# Mutating a minibinder against a Chitinophaga helix-turn-helix protein

Target, a helix-turn-helix protein or domain from Chitinophaga sp. YR573: MFVFMLQQDEQKIIKQFGRRIRTLRKERGWSISDLSHEGELDAGYLGKVERGKVNPGLIYITALARAFEMEIWDLLKY

Starting binder, 70 residues: SLEETRREIEEFLAEKRRQFREIPRKLAAIQAGAGQMSPAELRRRLQELNGEFAAVAFAFINAYAELKAL

Backbone model:
Amino acid sequence: MFVFMLQQDEQKIIKQFGRRIRTLRKERGWSISDLSHEGELDAGYLGKVERGKVNPGLIYITALARAFEMEIWDLLKY
Amino acid sequence: SLEETRREIEEFLAEKRRQFREIPRKLAAIQAGAGQMSPAELRRRLQELNGEFAAVAFAFINAYAELKAL
């Protein structure tokens, strides 16, 4: 569970987050499989995160930040 | 003034970054104590921390959007 403060804002935030993650992954020349291995993440779920179909929780977002070697708030600058 | 507004938003973001730095430490502490609590208590603590994370994240996202709009 990532953010559930306002429903309309929530859907926009989830989509923006997914696009941000995809951009960061592509900047590194990584496939979804590469990022999945780097962060020890489920590749199927990661694909859904990037498409804005799911709202990942704290543990997942922490693993993404670690994989990208970024702070959590750096993932939220979109 | 515009400069005062920018400074206020930047100070707010700095506080949110401080709060973000504490959250992984709290997660690690919960995980380190996991063997000494019931599954229900562990889930409750993780759910509480997720709520805190969501509040900090939402506040940061909105403030950052305001800063970019200046």

The binder's two helices cover a largely hydrophobic site formed by the target's helical residues I13, L58, I61, I72, W73 and L76, with target K77 and Y78 in the adjoining tail. All structures and effects on binding here are computed rather than measured.

Each mutant is compared with the parent sequence, the best design so far, and its mutations carry forward only where stated. Residues belong to the binder unless labelled as the target's.

## L49Y and Y64D

On helix 2, L49 rests against target L58, and Y64 against target K77. The predicted outcome is a large loss of affinity. The mutant cannot be placed reliably, so crowding at 49 and the missing ring at 64 are only possible causes.

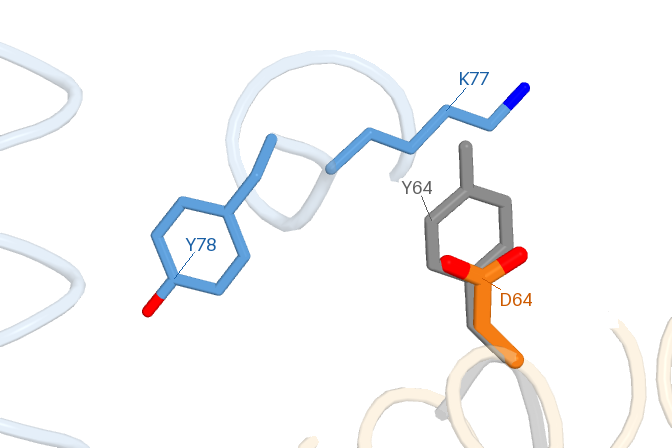
Y64D near target K77 and Y78, with the old side chain gray, the new one orange and target residues blue. These views use one predicted model apiece and draw its polar contacts as dashes; the description keeps to bonds found in a majority of the models.

## F58R and F60Y

On helix 2, F58 touches target V3, M5 and I13, while F60 covers target W73, L76 and K77. With both mutations applied, binding is expected to stay about flat. R58 finds no lasting partner, and Y60 keeps target W73 and L76, suggesting that the ring at 58 is dispensable.

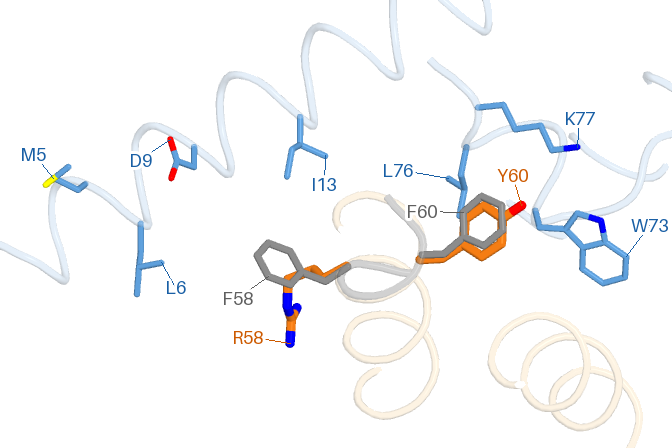
F60Y and F58R with target M5, I13, W73, L76 and K77.

## F20L and F58R

F58R now accompanies a mutation of helix 1's F20, which contacts target I72, W73 and L76. Predicted binding improves, and this mutant becomes the parent sequence. L20 keeps only target W73 and R58 has no steady partner, but P24 gains target I72 and K68 hydrogen-bonds to the backbone of target Y78. The smaller leucine may let the helices settle better, though it is never tested alone.

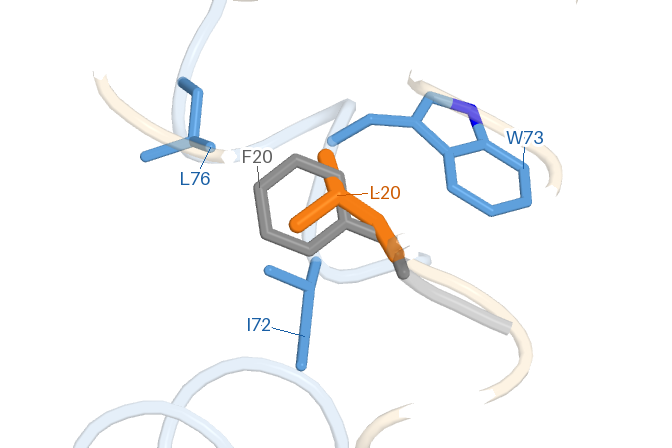
F20L beside target I72, W73 and L76.

## I23V and Q31W

On helix 1, I23 lies against target L58, and Q31 grazes target I59. The prediction is a much worse binder. V23 and W31 keep the same contacts, leaving the loss unexplained.

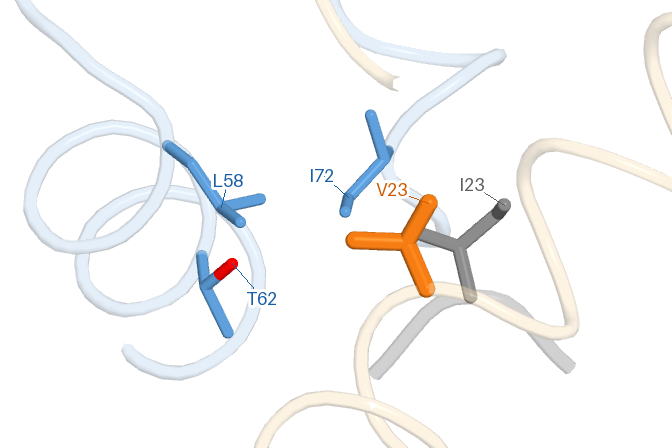
I23V with target L58, T62 and I72.

## I9L, A28E and K68Q

I9 and A28, on helix 1, have no stable target partners; K68, on helix 2, bonds to the backbone of target Y78. The substitutions are roughly neutral for computed affinity. Q68 loses that bond, while salt bridges join E28 to target R66 and R58 to target E10. Gains and losses may cancel.

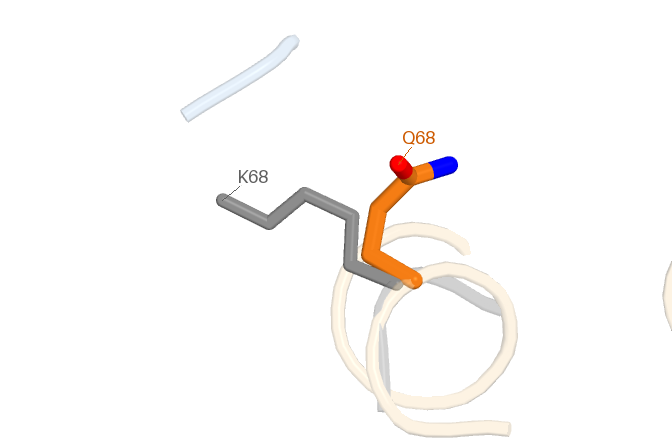
K68Q, with the old binder overlaid on the new pose and no target residue near enough to draw.

## Y64M and K68M

Y64 and K68 hold the target's tail at its K77 and Y78. The predicted outcome is a loss of affinity. M64 only brushes target K77, and M68 makes no steady contact. Methionine offers neither a flat ring nor a side-chain hydrogen-bond donor, which probably loosens this end.

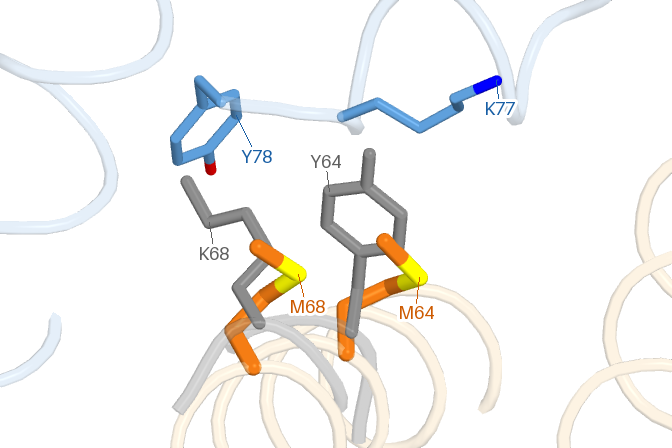
Y64M and K68M beside target K77 and Y78.

## N50Q and N62D

On helix 2, N50 hydrogen-bonds to the backbone of target L58, while N62 has no regular partner. With these mutations, modelled binding goes up, and both join the parent sequence.

Q50 preserves the bond, and D62 lightly touches target L6, Q7, Q8 and I13. R58 now bonds to the backbone of target Q8 and lies against target I13, although R21 loses its packing with target W73. Aspartate may help orient R58, but the two mutations cannot be separated.

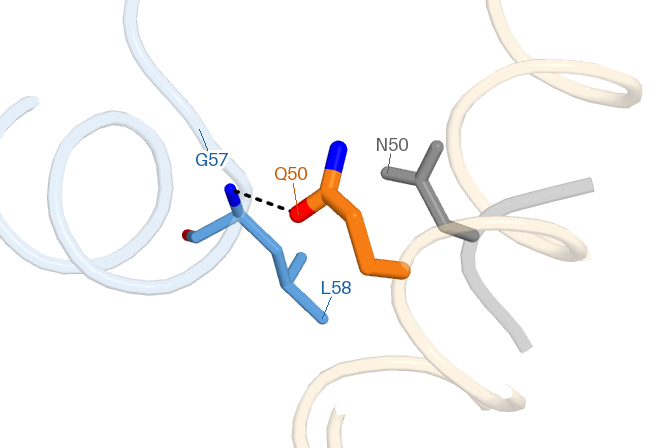
N50Q with target G57 and L58.

## F12Y, L27V and F60M

On helix 1, F12 meets target M1 and L27 meets target I59; F60 covers target W73, L76 and K77. Changing all three severely impairs predicted binding. Y12 disengages, V27 adds target L58, and M60 keeps the same neighbours.

The binder shifts: L13 gains target W73 and R17 pairs with target E71, but R58 loses target Q8 and I13, and I61 loses target L76. A ring at 60 may help set the orientation.

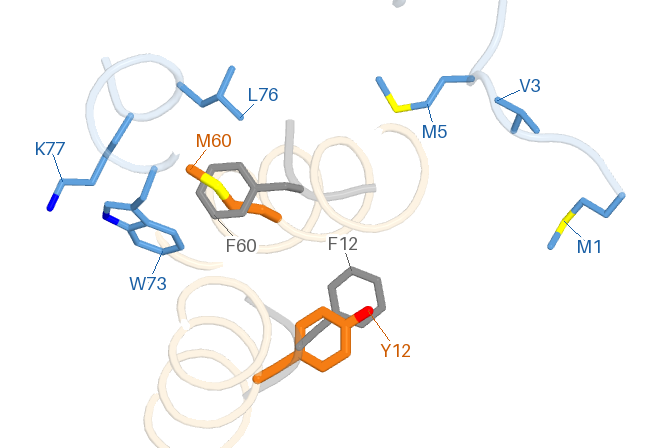
F60M and F12Y with target M1, V3, M5, W73, L76 and K77.

## E8R and I9L

Neither E8 nor I9, early in helix 1, engages the target. The prediction is essentially unchanged binding. The new side chains also stay clear, which probably explains the tolerance, although R58 loses its bond to target Q8.

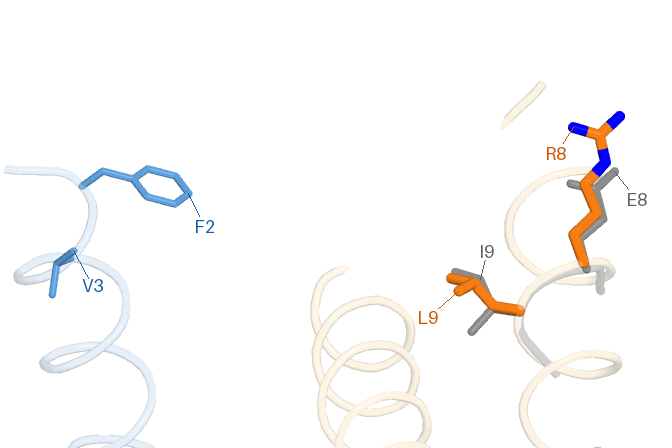
E8R and I9L with target F2 and V3.

## L27M, R58I and A65V

L27 touches target I59, R58 holds target Q8 and I13, and A65, on helix 2, skims target Q8. The substitutions sharply reduce computed affinity. M27 spreads over target L58, I59 and T62, and R21 regains target W73. I58 meets target M5 and I13 without the hydrogen bond, and V65 has no steady partner. Weaker engagement of target Q8 may contribute, but the contacts do not explain so large a drop.

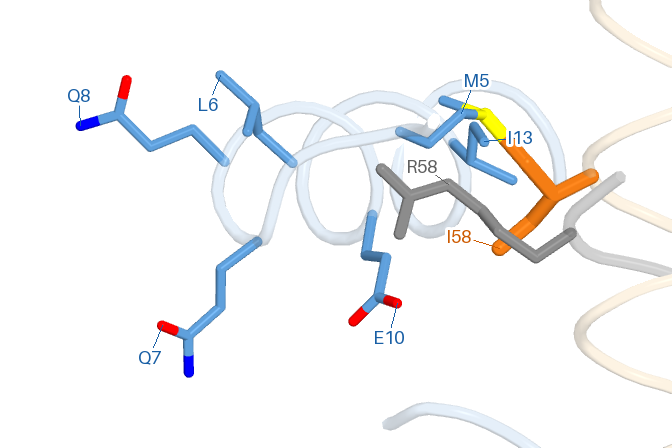
R58I among target M5, L6, Q7, Q8, E10 and I13.

## E8F, F53L and R58I

E8 is free of the target, helix 2's F53 sits against target L58, I61 and I72, and R58 holds target Q8 and I13. The predicted outcome is little change in affinity. F8 stays free, L53 keeps only target L58, and I58 grazes target I13.

In a shifted pose, I23 trades target L58 for target I72, P24 reaches target T62, and Q50 meets target G57. This repacking may compensate.

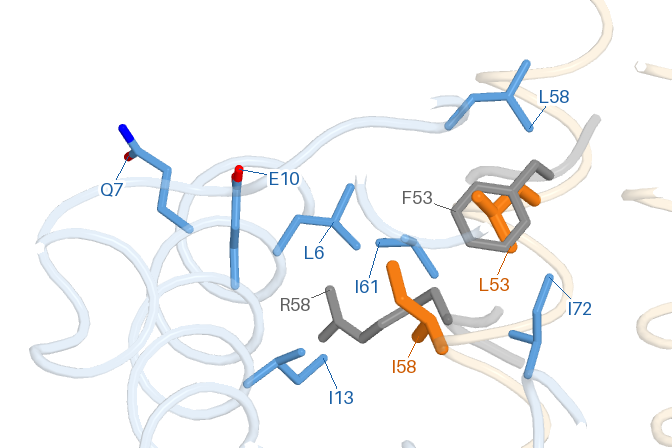
F53L and R58I with target I13, L58, I61 and I72.

## L20W, R21W and F53W

L20 contacts target W73, R21 brushes target E71 and W73, and F53 meets target L58, I61 and I72. If all three become tryptophan, binding is expected to fall steeply. No dependable pose emerges; three bulky rings plausibly overfill the interface.

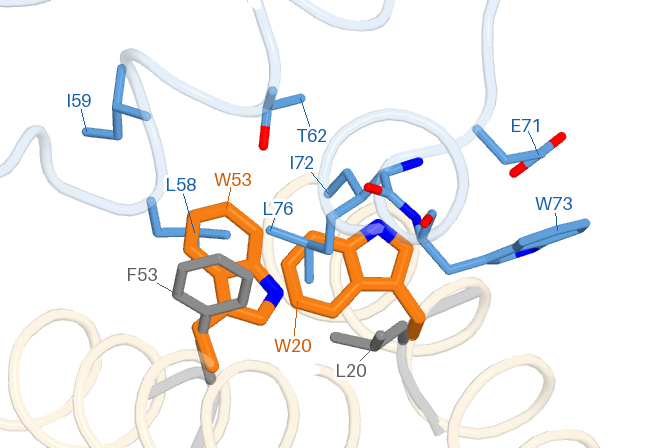
F53W and L20W overlaid on the parent's pose, near target L58, I72, W73 and L76.

## E8V, A57W and E66V

E8 has no partner; on helix 2, A57 just reaches target L76, and E66 rests on target L6. What follows these changes is impaired predicted binding. V8 stays free, W57 contacts target F17, I61, I72 and L76, and L20 and R21 gain target I72 and W73, respectively.

However, V66 scarcely reaches target L6, F60 loses target K77, and I61 loses target Y78. The tryptophan may wedge the helix away from the target's tail.

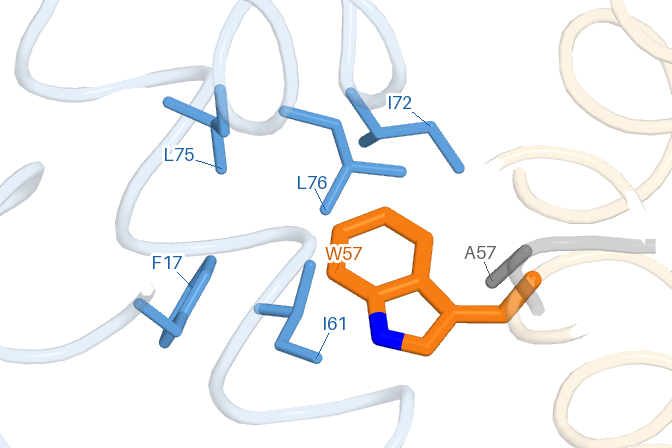
A57W among target F17, I61, I72, L75 and L76.

## T5A and F53I

T5, on helix 1, makes no lasting contact, while F53 touches target L58, I61 and I72. The prediction is about the same binding. A5 remains free, and I53 retains only target L58.

The binder shifts, moving I23 from target L58 to target I72 and P24 onto target T62. R58 exchanges its bond to target Q8 for a salt bridge with target D9. Repacking again seems to accommodate a smaller hydrophobic residue at 53.

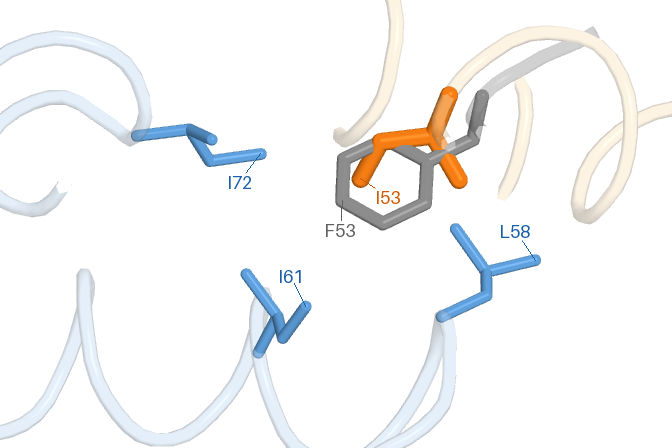
F53I with target L58, I61 and I72.

## I9L, L27M and Q50I

I9 is unengaged, L27 touches target I59, and Q50 bonds to the backbone of target L58. The substitutions reduce modelled affinity. M27 adds target L58, but neither L9 nor I50 has a steady partner. F53 loses target I72, and R58 switches from target Q8 to target D9. Isoleucine's side chain cannot hydrogen-bond, a likely cost, though L27M may contribute.

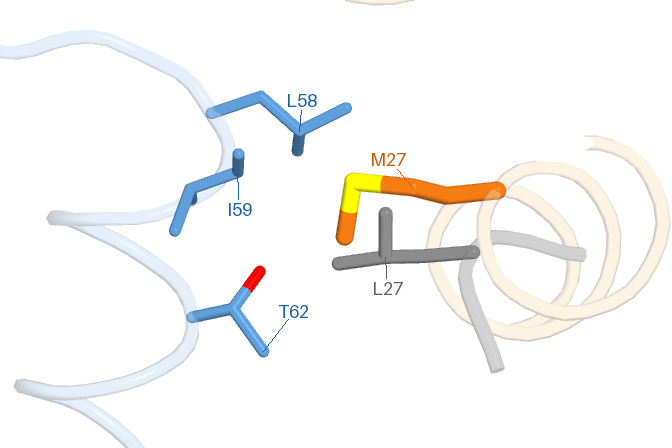
L27M beside target L58, I59 and T62.

## E8N and F60E

E8 lies off the interface, whereas F60 covers target W73, L76 and K77. The predicted outcome is a large loss of affinity. N8 stays free; E60 keeps target W73 and forms a salt bridge with target K77, but loses target L76.

The pose shifts, giving R21 and P24 extra packing but bringing R17 near the like-charged target K77. R58 releases target Q8 and I13, and I61 releases target L76. Since position 8 tolerates other changes, placing a charge on this hydrophobic patch is the likelier cause.

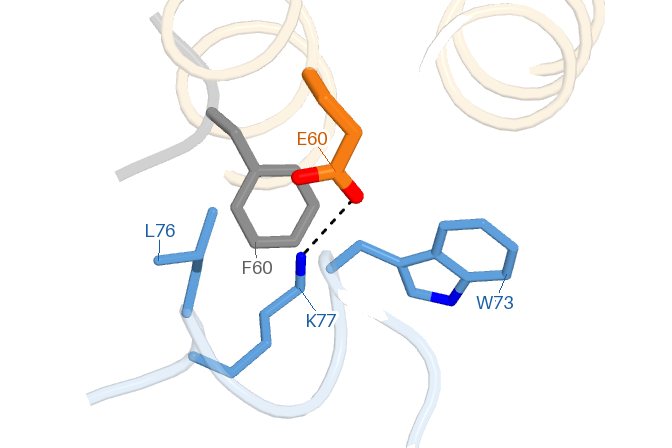
F60E with target W73, L76 and K77.

## R21K, P24E and E66Y

On helix 1, R21 grazes target E71 and W73, and P24 touches target I72; E66 rests on target L6. With these mutations, binding is predicted to rise, and all three are kept.

K21 forms a salt bridge with target E71 and lies against target W73. E24 keeps target I72, despite sitting near the like-charged target E71. Y66 spans target F2 and L6, while L46 gains target I59 and Q50 gains target G57. The charge pair, the added ring and the removal of a helical proline could each help.

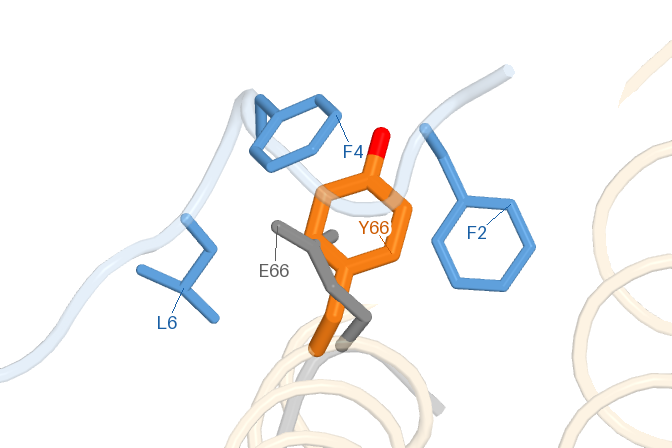
E66Y beside target F2, F4 and L6.

## The resulting design

The best design overall: SLEETRREIEEFLAEKRRQLKEIERKLAAIQAGAGQMSPAELRRRLQELQGEFAAVARAFIDAYAYLKAL

It carries F20L, R21K, P24E, N50Q, F58R, N62D and E66Y. Its interface is confidently modelled, and its predicted binding is far better than the starting binder's.

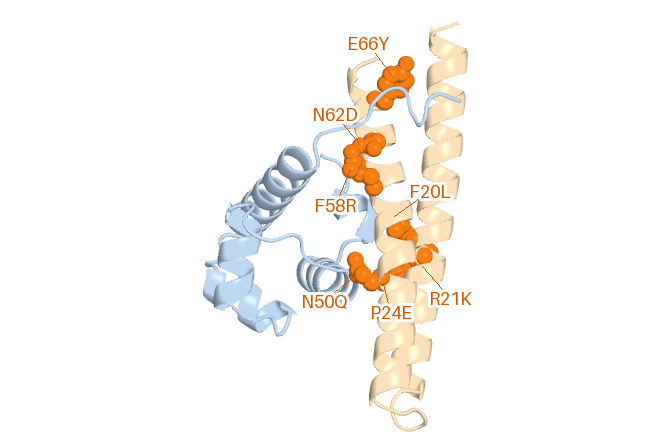
The final complex, with the target pale blue, the binder pale orange and mutated side chains as orange spheres.

## What this target wants

The predictions favor a hydrophobic centre of moderate bulk. I23, L27, L49 and F53 surround target L58, L20 meets target W73, and I61 spans target I13, L76 and Y78. Position 53 also accepts leucine or isoleucine. Position 60 appears to need an aromatic ring over target W73 and L76, and tyrosine at 64 seems best retained against target K77.

Around this centre, they favor an amide at 50 for the backbone of target L58, R58 and D62 hydrogen-bonding to target Q8, K21 pairing with target E71, and rings at 12 and 66 against target F2.

They disfavor charge at 60, loss of the amide at 50, and added tryptophans in the centre, and they suggest caution in replacing I23 or L27. Each of these lessons comes from combined mutations, and extra contacts do not by themselves ensure better predicted binding.